A nanobody against tRNA (cytidine(34)-2'-O)-methyltransferase

The starting design is a 124-residue nanobody that sits against tRNA (cytidine(34)-2'-O)-methyltransferase using CDR2, CDR3 and part of its framework. All structures and effects on binding here are computational calls on a modelled interface, not measurements.

Target: MNNQTSLHLPFNVVLVEPEIPPNTGSIARLCGATETVLHLVRPLGFSTDDKHLKRAGLDYWHFVDIRYWDSLDQFLAEQAETRLFFFTTKVAASYTEASFHPGDFLIFGKETKGLPKEILQLYHERCYTLPMPNPNIRSLNLAMTAGIVLYEALRQNSK

Starting nanobody: AVQLQASGGGFVQPGGSLRLSCAASGFTFSNYHMGWFRQAPGKEREFVSYITASGFFTYYEDSVKGRFTISRDNSKNTVYLQMNSLRAEDTATYYCAAYPSKGNGRTGRTPDYWGQGTQVTVSS

Predicted complex (target, then binder):
Amino acid sequence: MNNQTSLHLPFNVVLVEPEIPPNTGSIARLCGATETVLHLVRPLGFSTDDKHLKRAGLDYWHFVDIRYWDSLDQFLAEQAETRLFFFTTKVAASYTEASFHPGDFLIFGKETKGLPKEILQLYHERCYTLPMPNPNIRSLNLAMTAGIVLYEALRQNSK
Amino acid sequence: AVQLQASGGGFVQPGGSLRLSCAASGFTFSNYHMGWFRQAPGKEREFVSYITASGFFTYYEDSVKGRFTISRDNSKNTVYLQMNSLRAEDTATYYCAAYPSKGNGRTGRTPDYWGQGTQVTVSS
Repeated sequence: MNNQTSLHLPFNVVLVEPEIPPNTGSIARLCGATETVLHLVRPLGFSTDDKHLKRAGLDYWHFVDIRYWDSLDQFLAEQAETRLFFFTTKVAASYTEASFHPGDFLIFGKETKGLPKEILQLYHERCYTLPMPNPNIRSLNLAMTAGIVLYEALRQNSK
Repeated sequence: AVQLQASGGGFVQPGGSLRLSCAASGFTFSNYHMGWFRQAPGKEREFVSYITASGFFTYYEDSVKGRFTISRDNSKNTVYLQMNSLRAEDTATYYCAAYPSKGNGRTGRTPDYWGQGTQVTVSS
């Protein structure tokens, strides 16, 4: 491992197998606006070639620092000595209890099923939630969740 | 040809100040995050500070926070490091580095470019 000169800057937002193009599009805009790296872990529920991006109205895609990964296993295998934070509805610890540092990875699951159970079990101590006190509301939109967590991380590290 | 020309180093007493500059040419400066690193003899190169391509976000290693300030002027293709309240342990060669702000499909790797460094020596 060589981290003297290898920087995971600025923050990193990771979407694991995202399914809904408008959500990913909104998150890409968020990442572009905040100089945050966006990681897309395949399979994706949409195409990212130039024709499909243009057809979807995502002209800003090429201005965002976007990294692609063939699988979650590949992504995790390359993250030795990085700080990973997983966001899920399946834990009690609030995202505000996390202490975020530059270079941290903020990892979000797919819209229909979230993150795989085996990953949540393996990384239990790195899992956080956004509290939803109304029991009739069980989840938030992916793009909203990513925005709230990213801006908390930015708030903690503002100059 | 790409160049990162670091300058502004020198000899200073503890408690003194220096301002480092790193002038860039041969690439689109505004597309790069810029960082400062330092290396003392016999030690590994260590992170000091970085600033995003827009200049909006800055980050500092804990031991320099509050004493050092990174800034950039994209119209002059230059990144700066203002170093105040200097201590003996700040003695090192300081290097600027350029990291692309757009990905090539890989996360957090090495910089595309390094400057040649400028020596800072803090001694009574």

Numbering is sequential along each chain and follows no antibody scheme. The target's N-terminal loop lays Thr5, Leu7 and Leu9 across the binder's aromatic Phe37, Phe47, Tyr50, Tyr99 and Trp114. CDR2 hydrogen-bonds to target Glu35, while CDR3 runs along the target from His62 to Trp69. Each trial alters the parent, meaning the best design so far.

The first trial makes Lys102Leu and Asn104Arg in CDR3. The lysine hydrogen-bonds to the backbone of target His62, and the asparagine grazes target Arg67. Predicted affinity goes up sharply, and this becomes the parent. Leu102 lies against target Phe63, Val64 and Asp65, while Arg104 only brushes Ile66. Covering that partly hydrophobic patch may help, but the two changes cannot be credited separately.

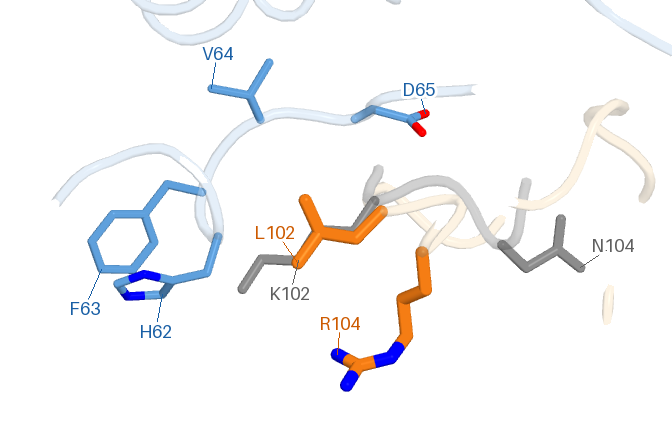
Lys102Leu and Asn104Arg beside target His62 to Asp65, with old side chains gray, new ones orange and target residues blue. The close-ups each come from a single predicted structure, whose polar contacts are dashed; the text goes by what most predictions agree on, which may be fewer bonds.

The second trial pairs Gly108Glu with Pro111Leu in CDR3. The glycine backbone bonds to target Arg67, and the proline rests on target Thr5. With these changes, engagement will likely be impaired. Neither new residue holds a steady contact, and the pose shifts, taking binder Phe47 and Tyr50 off target Leu7. Glycine and proline have unusual backbone preferences, so either may be shaping the loop.

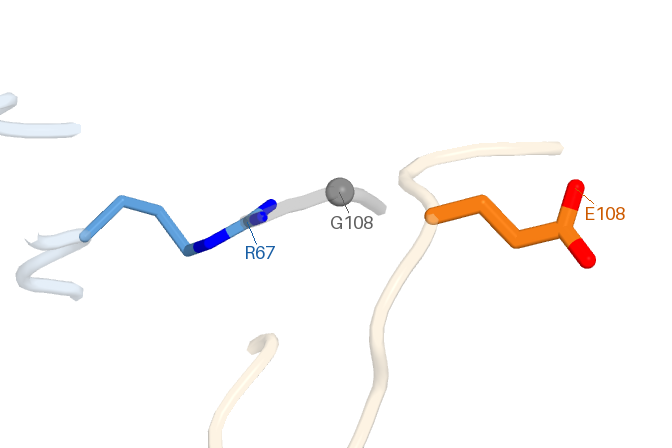
Gly108Glu beside target Arg67.

The third trial is Tyr99Ala, at a CDR3 tyrosine that bonds to the backbone of target Thr5 and leans on Leu7. Binding would probably be badly compromised. Alanine still touches Leu7, but the hydrogen bond goes, the pose shifts, and binder Gly108 loses its bond to target Arg67. The tyrosine seems to fix the target's N-terminal loop in place against the binder.

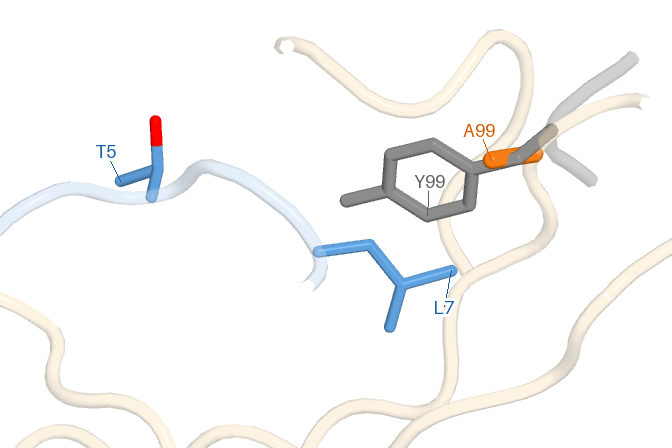
Tyr99Ala with target Thr5 and Leu7.

The fourth trial combines Tyr50Met in CDR2 with Thr107Val in CDR3. The tyrosine covers target Leu7 and Leu9, and the threonine meets target Trp69. Predicted affinity goes down. Met50 contacts Leu9 and Pro10 but leaves Leu7, while Val107 stays on Trp69. The cost could lie in losing either the broad aromatic ring or the threonine hydroxyl.

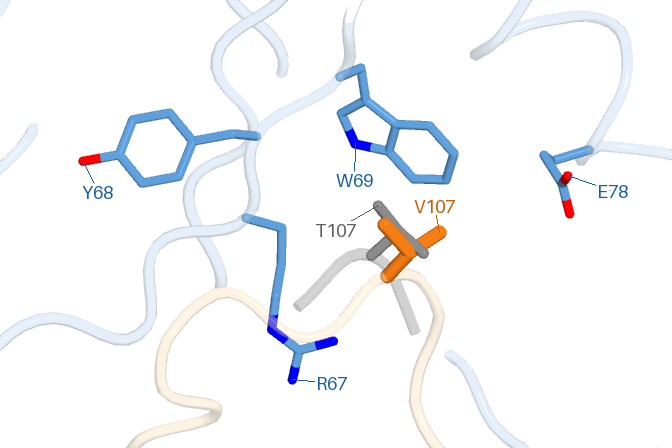
Thr107Val among target Arg67, Tyr68, Trp69 and Glu78.

The fifth trial makes Tyr50Arg and Leu102Phe, replacing the tyrosine over the target's leucines and the leucine against target Phe63 to Asp65. Engagement will likely be severely impaired. The binder cannot be placed reliably, so there are no new contacts to read. A charge among leucines or an oversized ring at 102 could each be responsible.

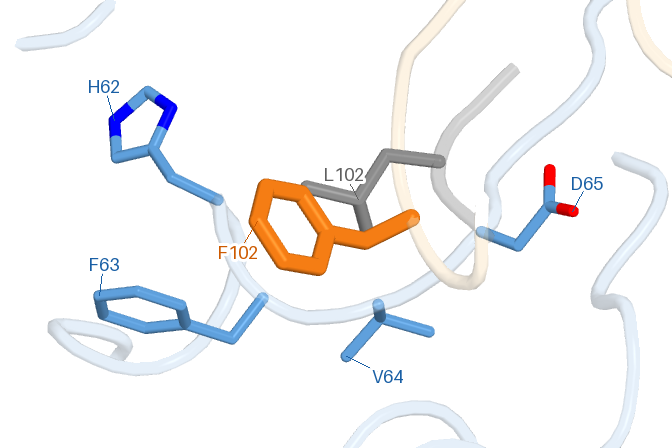
Leu102Phe with target His62, Phe63, Val64 and Asp65.

The sixth trial joins Thr58Asp in CDR2 to Arg109Ile in CDR3. The threonine just reaches target Lys159. The arginine hydrogen-bonds to target Ser6, Leu7 and Leu9 and forms a salt bridge with Asp65, though it lies near the like charge of Arg67. Binding would probably be greatly weakened. Asp58 gains a salt bridge to Lys159, while Ile109 keeps only the backbone pairing with Leu7. Losing the arginine's polar contacts looks costly, but this pair cannot establish that.

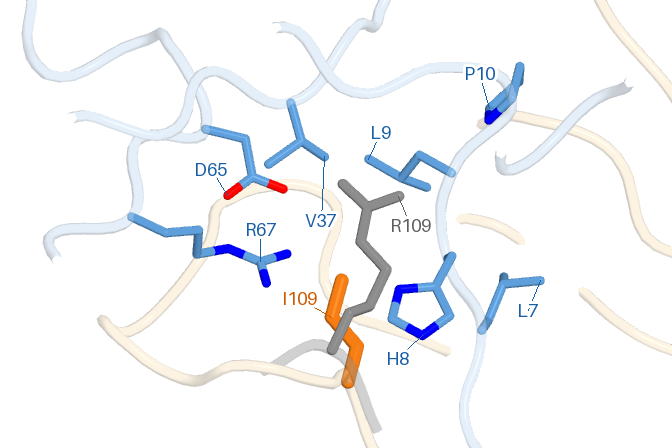
Arg109Ile with target Leu7 to Pro10, Asp65 and Arg67.

The seventh trial is Thr107Asp alone, at the threonine against target Trp69. Predicted affinity falls. The aspartate leaves Trp69 and only skims target Arg67, while binder Gly108 loses its bond to Arg67 and Arg109 its salt bridge to target Asp65. A carboxylate probably sits poorly against the indole and unsettles its neighbours.

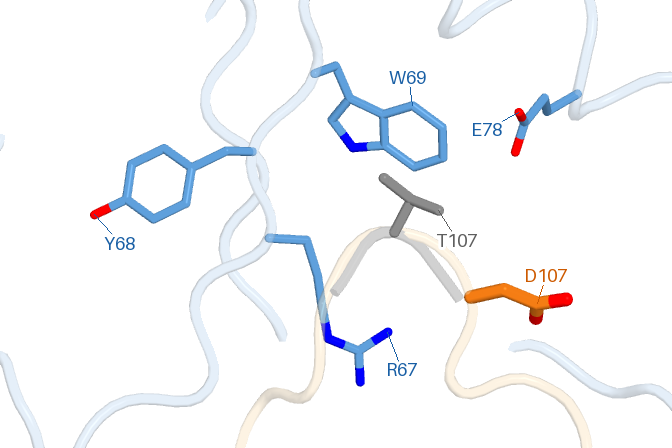
Thr107Asp among target Arg67, Tyr68, Trp69 and Glu78.

The eighth trial takes Thr58Asp by itself, where the threonine has only a glancing contact with target Lys159. Engagement will likely be much impaired. That is despite a new salt bridge to Lys159, the last residue of the target chain, where an exposed ion pair may be worth little. Binder Tyr59 also comes off target Leu9, but the contacts do not explain so large an effect.

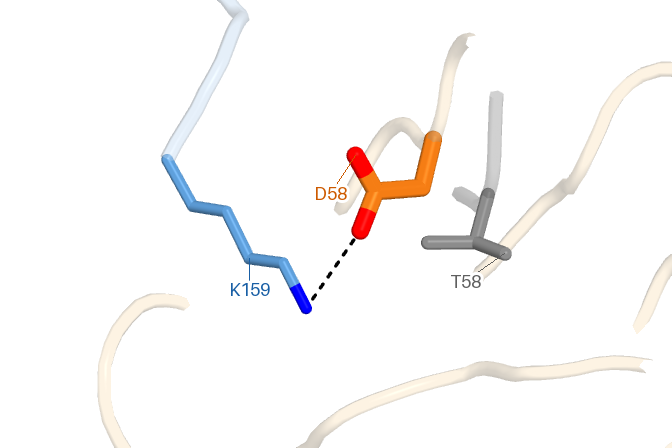
Thr58Asp beside target Lys159.

The ninth trial is Gly103Arg, at a CDR3 glycine whose backbone bonds to target Asp65. Binding would probably be heavily compromised. The backbone now bonds to target Arg67 instead. Perhaps the loop needs glycine's flexibility here, though that swap of partners says little about why.

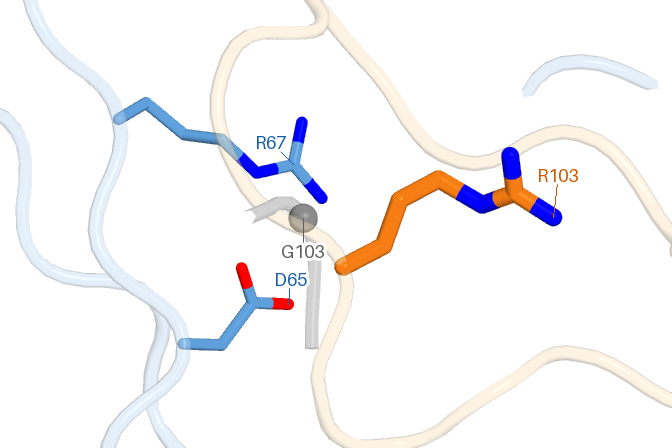
Gly103Arg with target Asp65 and Arg67.

The tenth trial makes Ser54His in CDR2 and Thr107Ile in CDR3. The serine holds target Glu35 through both backbone and hydroxyl, and the threonine rests on target Trp69. Predicted affinity drops steeply, and no dependable binding geometry emerges. Both replacements add bulk, so crowding at either site is plausible.

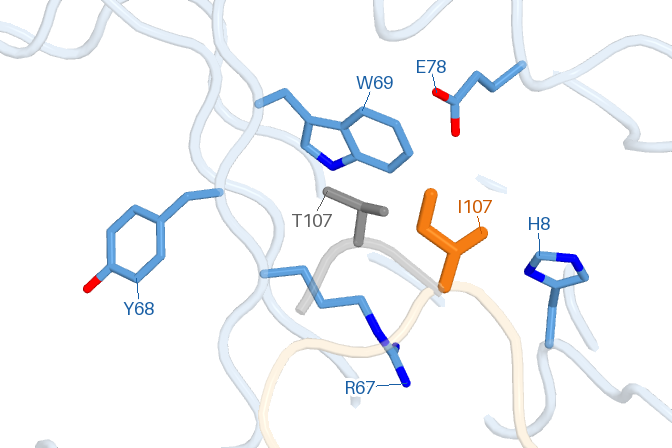
Thr107Ile with target His8, Arg67, Trp69 and Glu78.

The eleventh trial is Thr107Ser, which removes a methyl group from the residue against target Trp69. Engagement will likely be greatly enhanced, and this becomes the parent, with Leu102 and Arg104 retained. Serine still meets Trp69, and the backbones of binder Gly105 and Arg106 now bond to target Arg67. Binder His33 gains contact with target Glu35, although Phe37 leaves target Leu7. The smaller, unbranched side chain probably lets CDR3 settle along the target strand.

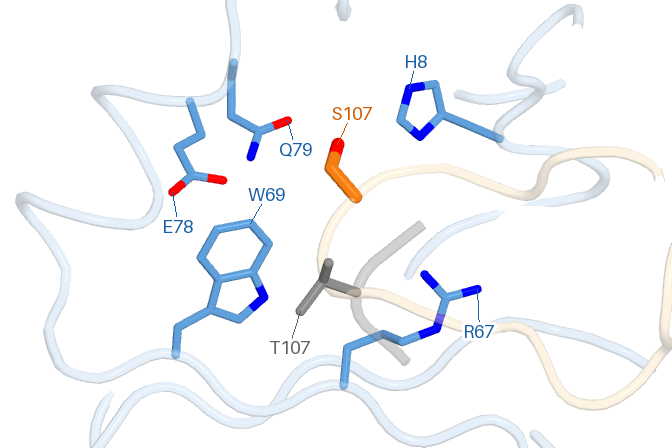
Thr107Ser near target Arg67, Trp69 and Glu78, with the old binder laid onto the new pose.

The twelfth trial makes Gly108Tyr and Pro111Gln, replacing the glycine bonded to target Arg67 and the proline on target Thr5. Binding would probably be seriously compromised. Tyr108 scarcely reaches target Glu78, Gln111 finds no lasting partner, and the shifted pose again pulls binder Phe47 and Tyr50 off target Leu7. This too suggests a role in loop shape, without showing which position matters more.

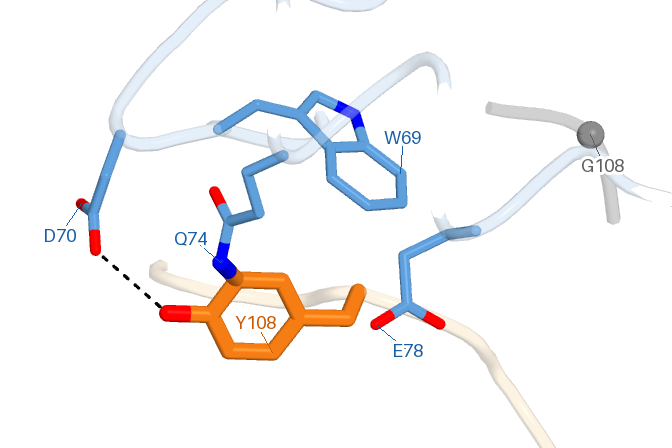
Gly108Tyr near target Trp69, Asp70, Gln74 and Glu78, with the old binder laid onto the new pose.

The thirteenth trial is Thr52His, at a CDR2 threonine that sits against target Glu35 and hydrogen-bonds to it. Predicted affinity goes far down, and the binder's placement becomes uncertain. An imidazole is probably too large to stand in for a short hydroxyl side chain among the donors around that carboxylate.

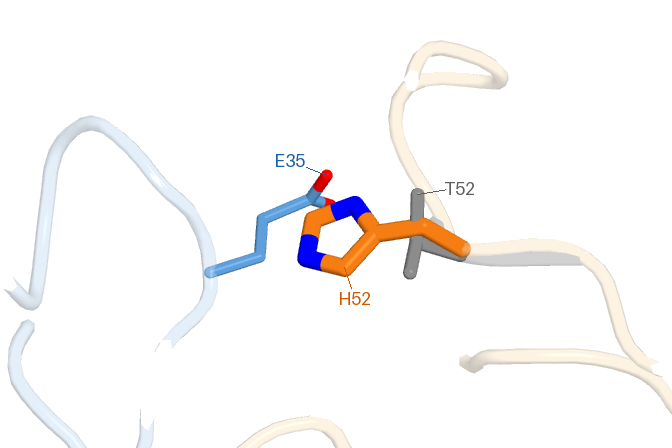
Thr52His beside target Glu35, with the variant laid onto the parent's pose.

The fourteenth trial puts Thr58Asp into the Ser107 parent, where the threonine again lightly touches target Lys159. Engagement will likely be strongly impaired. This time no salt bridge forms, and the aspartate merely brushes target Asn157 to Lys159. Binder Ser107 loses target Trp69, and Tyr59 loses target Leu9, as it does in every Asp58 variant. The harm may therefore be indirect.

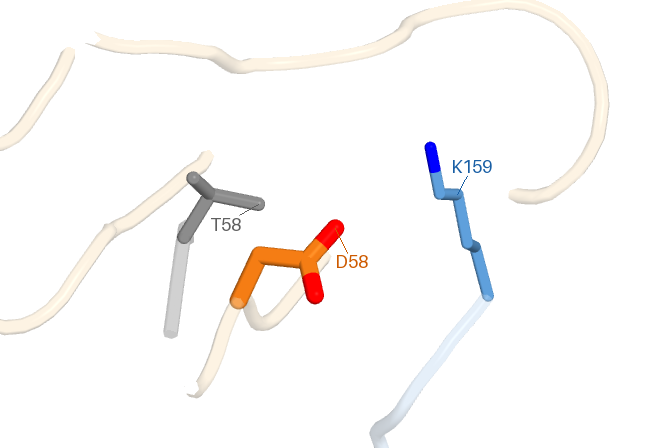
Thr58Asp with target Lys159.

The fifteenth trial combines Gly105Ala and Ser107Pro in CDR3. The glycine backbone bonds to target Arg67, and the serine lies on target Trp69. Binding would probably be much weaker. Proline keeps the Trp69 contact, but Ala105 loses the hydrogen bond, and binder His33, Phe37 and Tyr50 each give up a contact. Both changes restrict the backbone, so either may stop the loop from following the strand.

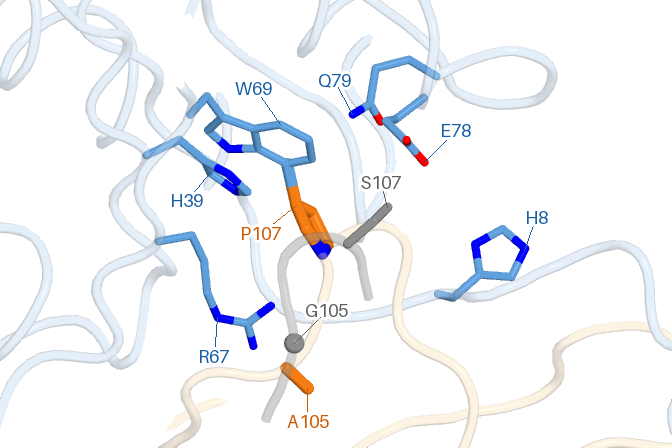
Ser107Pro and Gly105Ala with target His39, Arg67, Trp69 and Glu78.

The best design overall comes from the eleventh trial. It carries Lys102Leu, Asn104Arg and Thr107Ser, has a confidently modelled interface, and is predicted to bind far better than the start.

Final nanobody: AVQLQASGGGFVQPGGSLRLSCAASGFTFSNYHMGWFRQAPGKEREFVSYITASGFFTYYEDSVKGRFTISRDNSKNTVYLQMNSLRAEDTATYYCAAYPSLGRGRSGRTPDYWGQGTQVTVSS

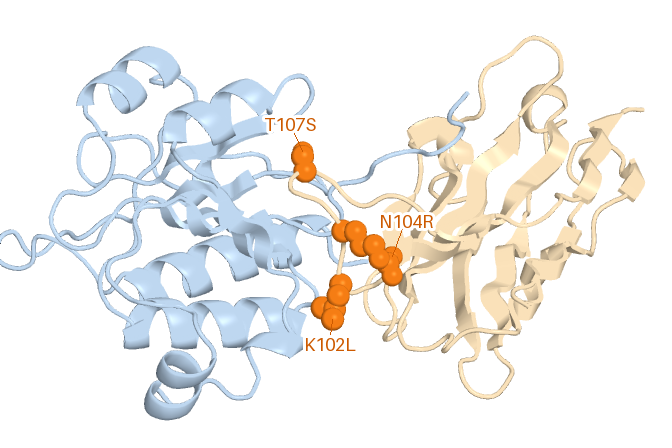
The whole final complex, with the target pale blue, the binder pale orange and side chains that differ from the start as orange spheres.

The predictions favor a binder that holds three parts of this target. The N-terminal loop, with Thr5, Leu7 and Leu9, suits an aromatic surface made of binder Phe37, Phe47, Tyr50, Tyr59 and Tyr99, the evidence being most direct for Tyr99. Target Glu35 suits small hydrogen-bond donors, here Thr52 and Ser54. The stretch from target Phe63 to Trp69 suits a close-fitting CDR3, with leucine at 102 (introduced together with Arg104), glycine at 103 and a small, uncharged serine at 107. The backbones of binder Gly105, Arg106 and Gly108 then hold target Arg67, while Arg106 and Arg109 form salt bridges with target Glu78 and Asp65, respectively.

The predictions disfavor aspartate at binder positions 58 and 107, bulky replacements at 52 and 103, and removing the ring at 99. On the weaker evidence of paired changes, they also favor keeping Tyr50, Ser54, Gly105, Gly108 and Pro111. Here, a loop that fits the target's strand appears to count for more than an added salt bridge at the rim.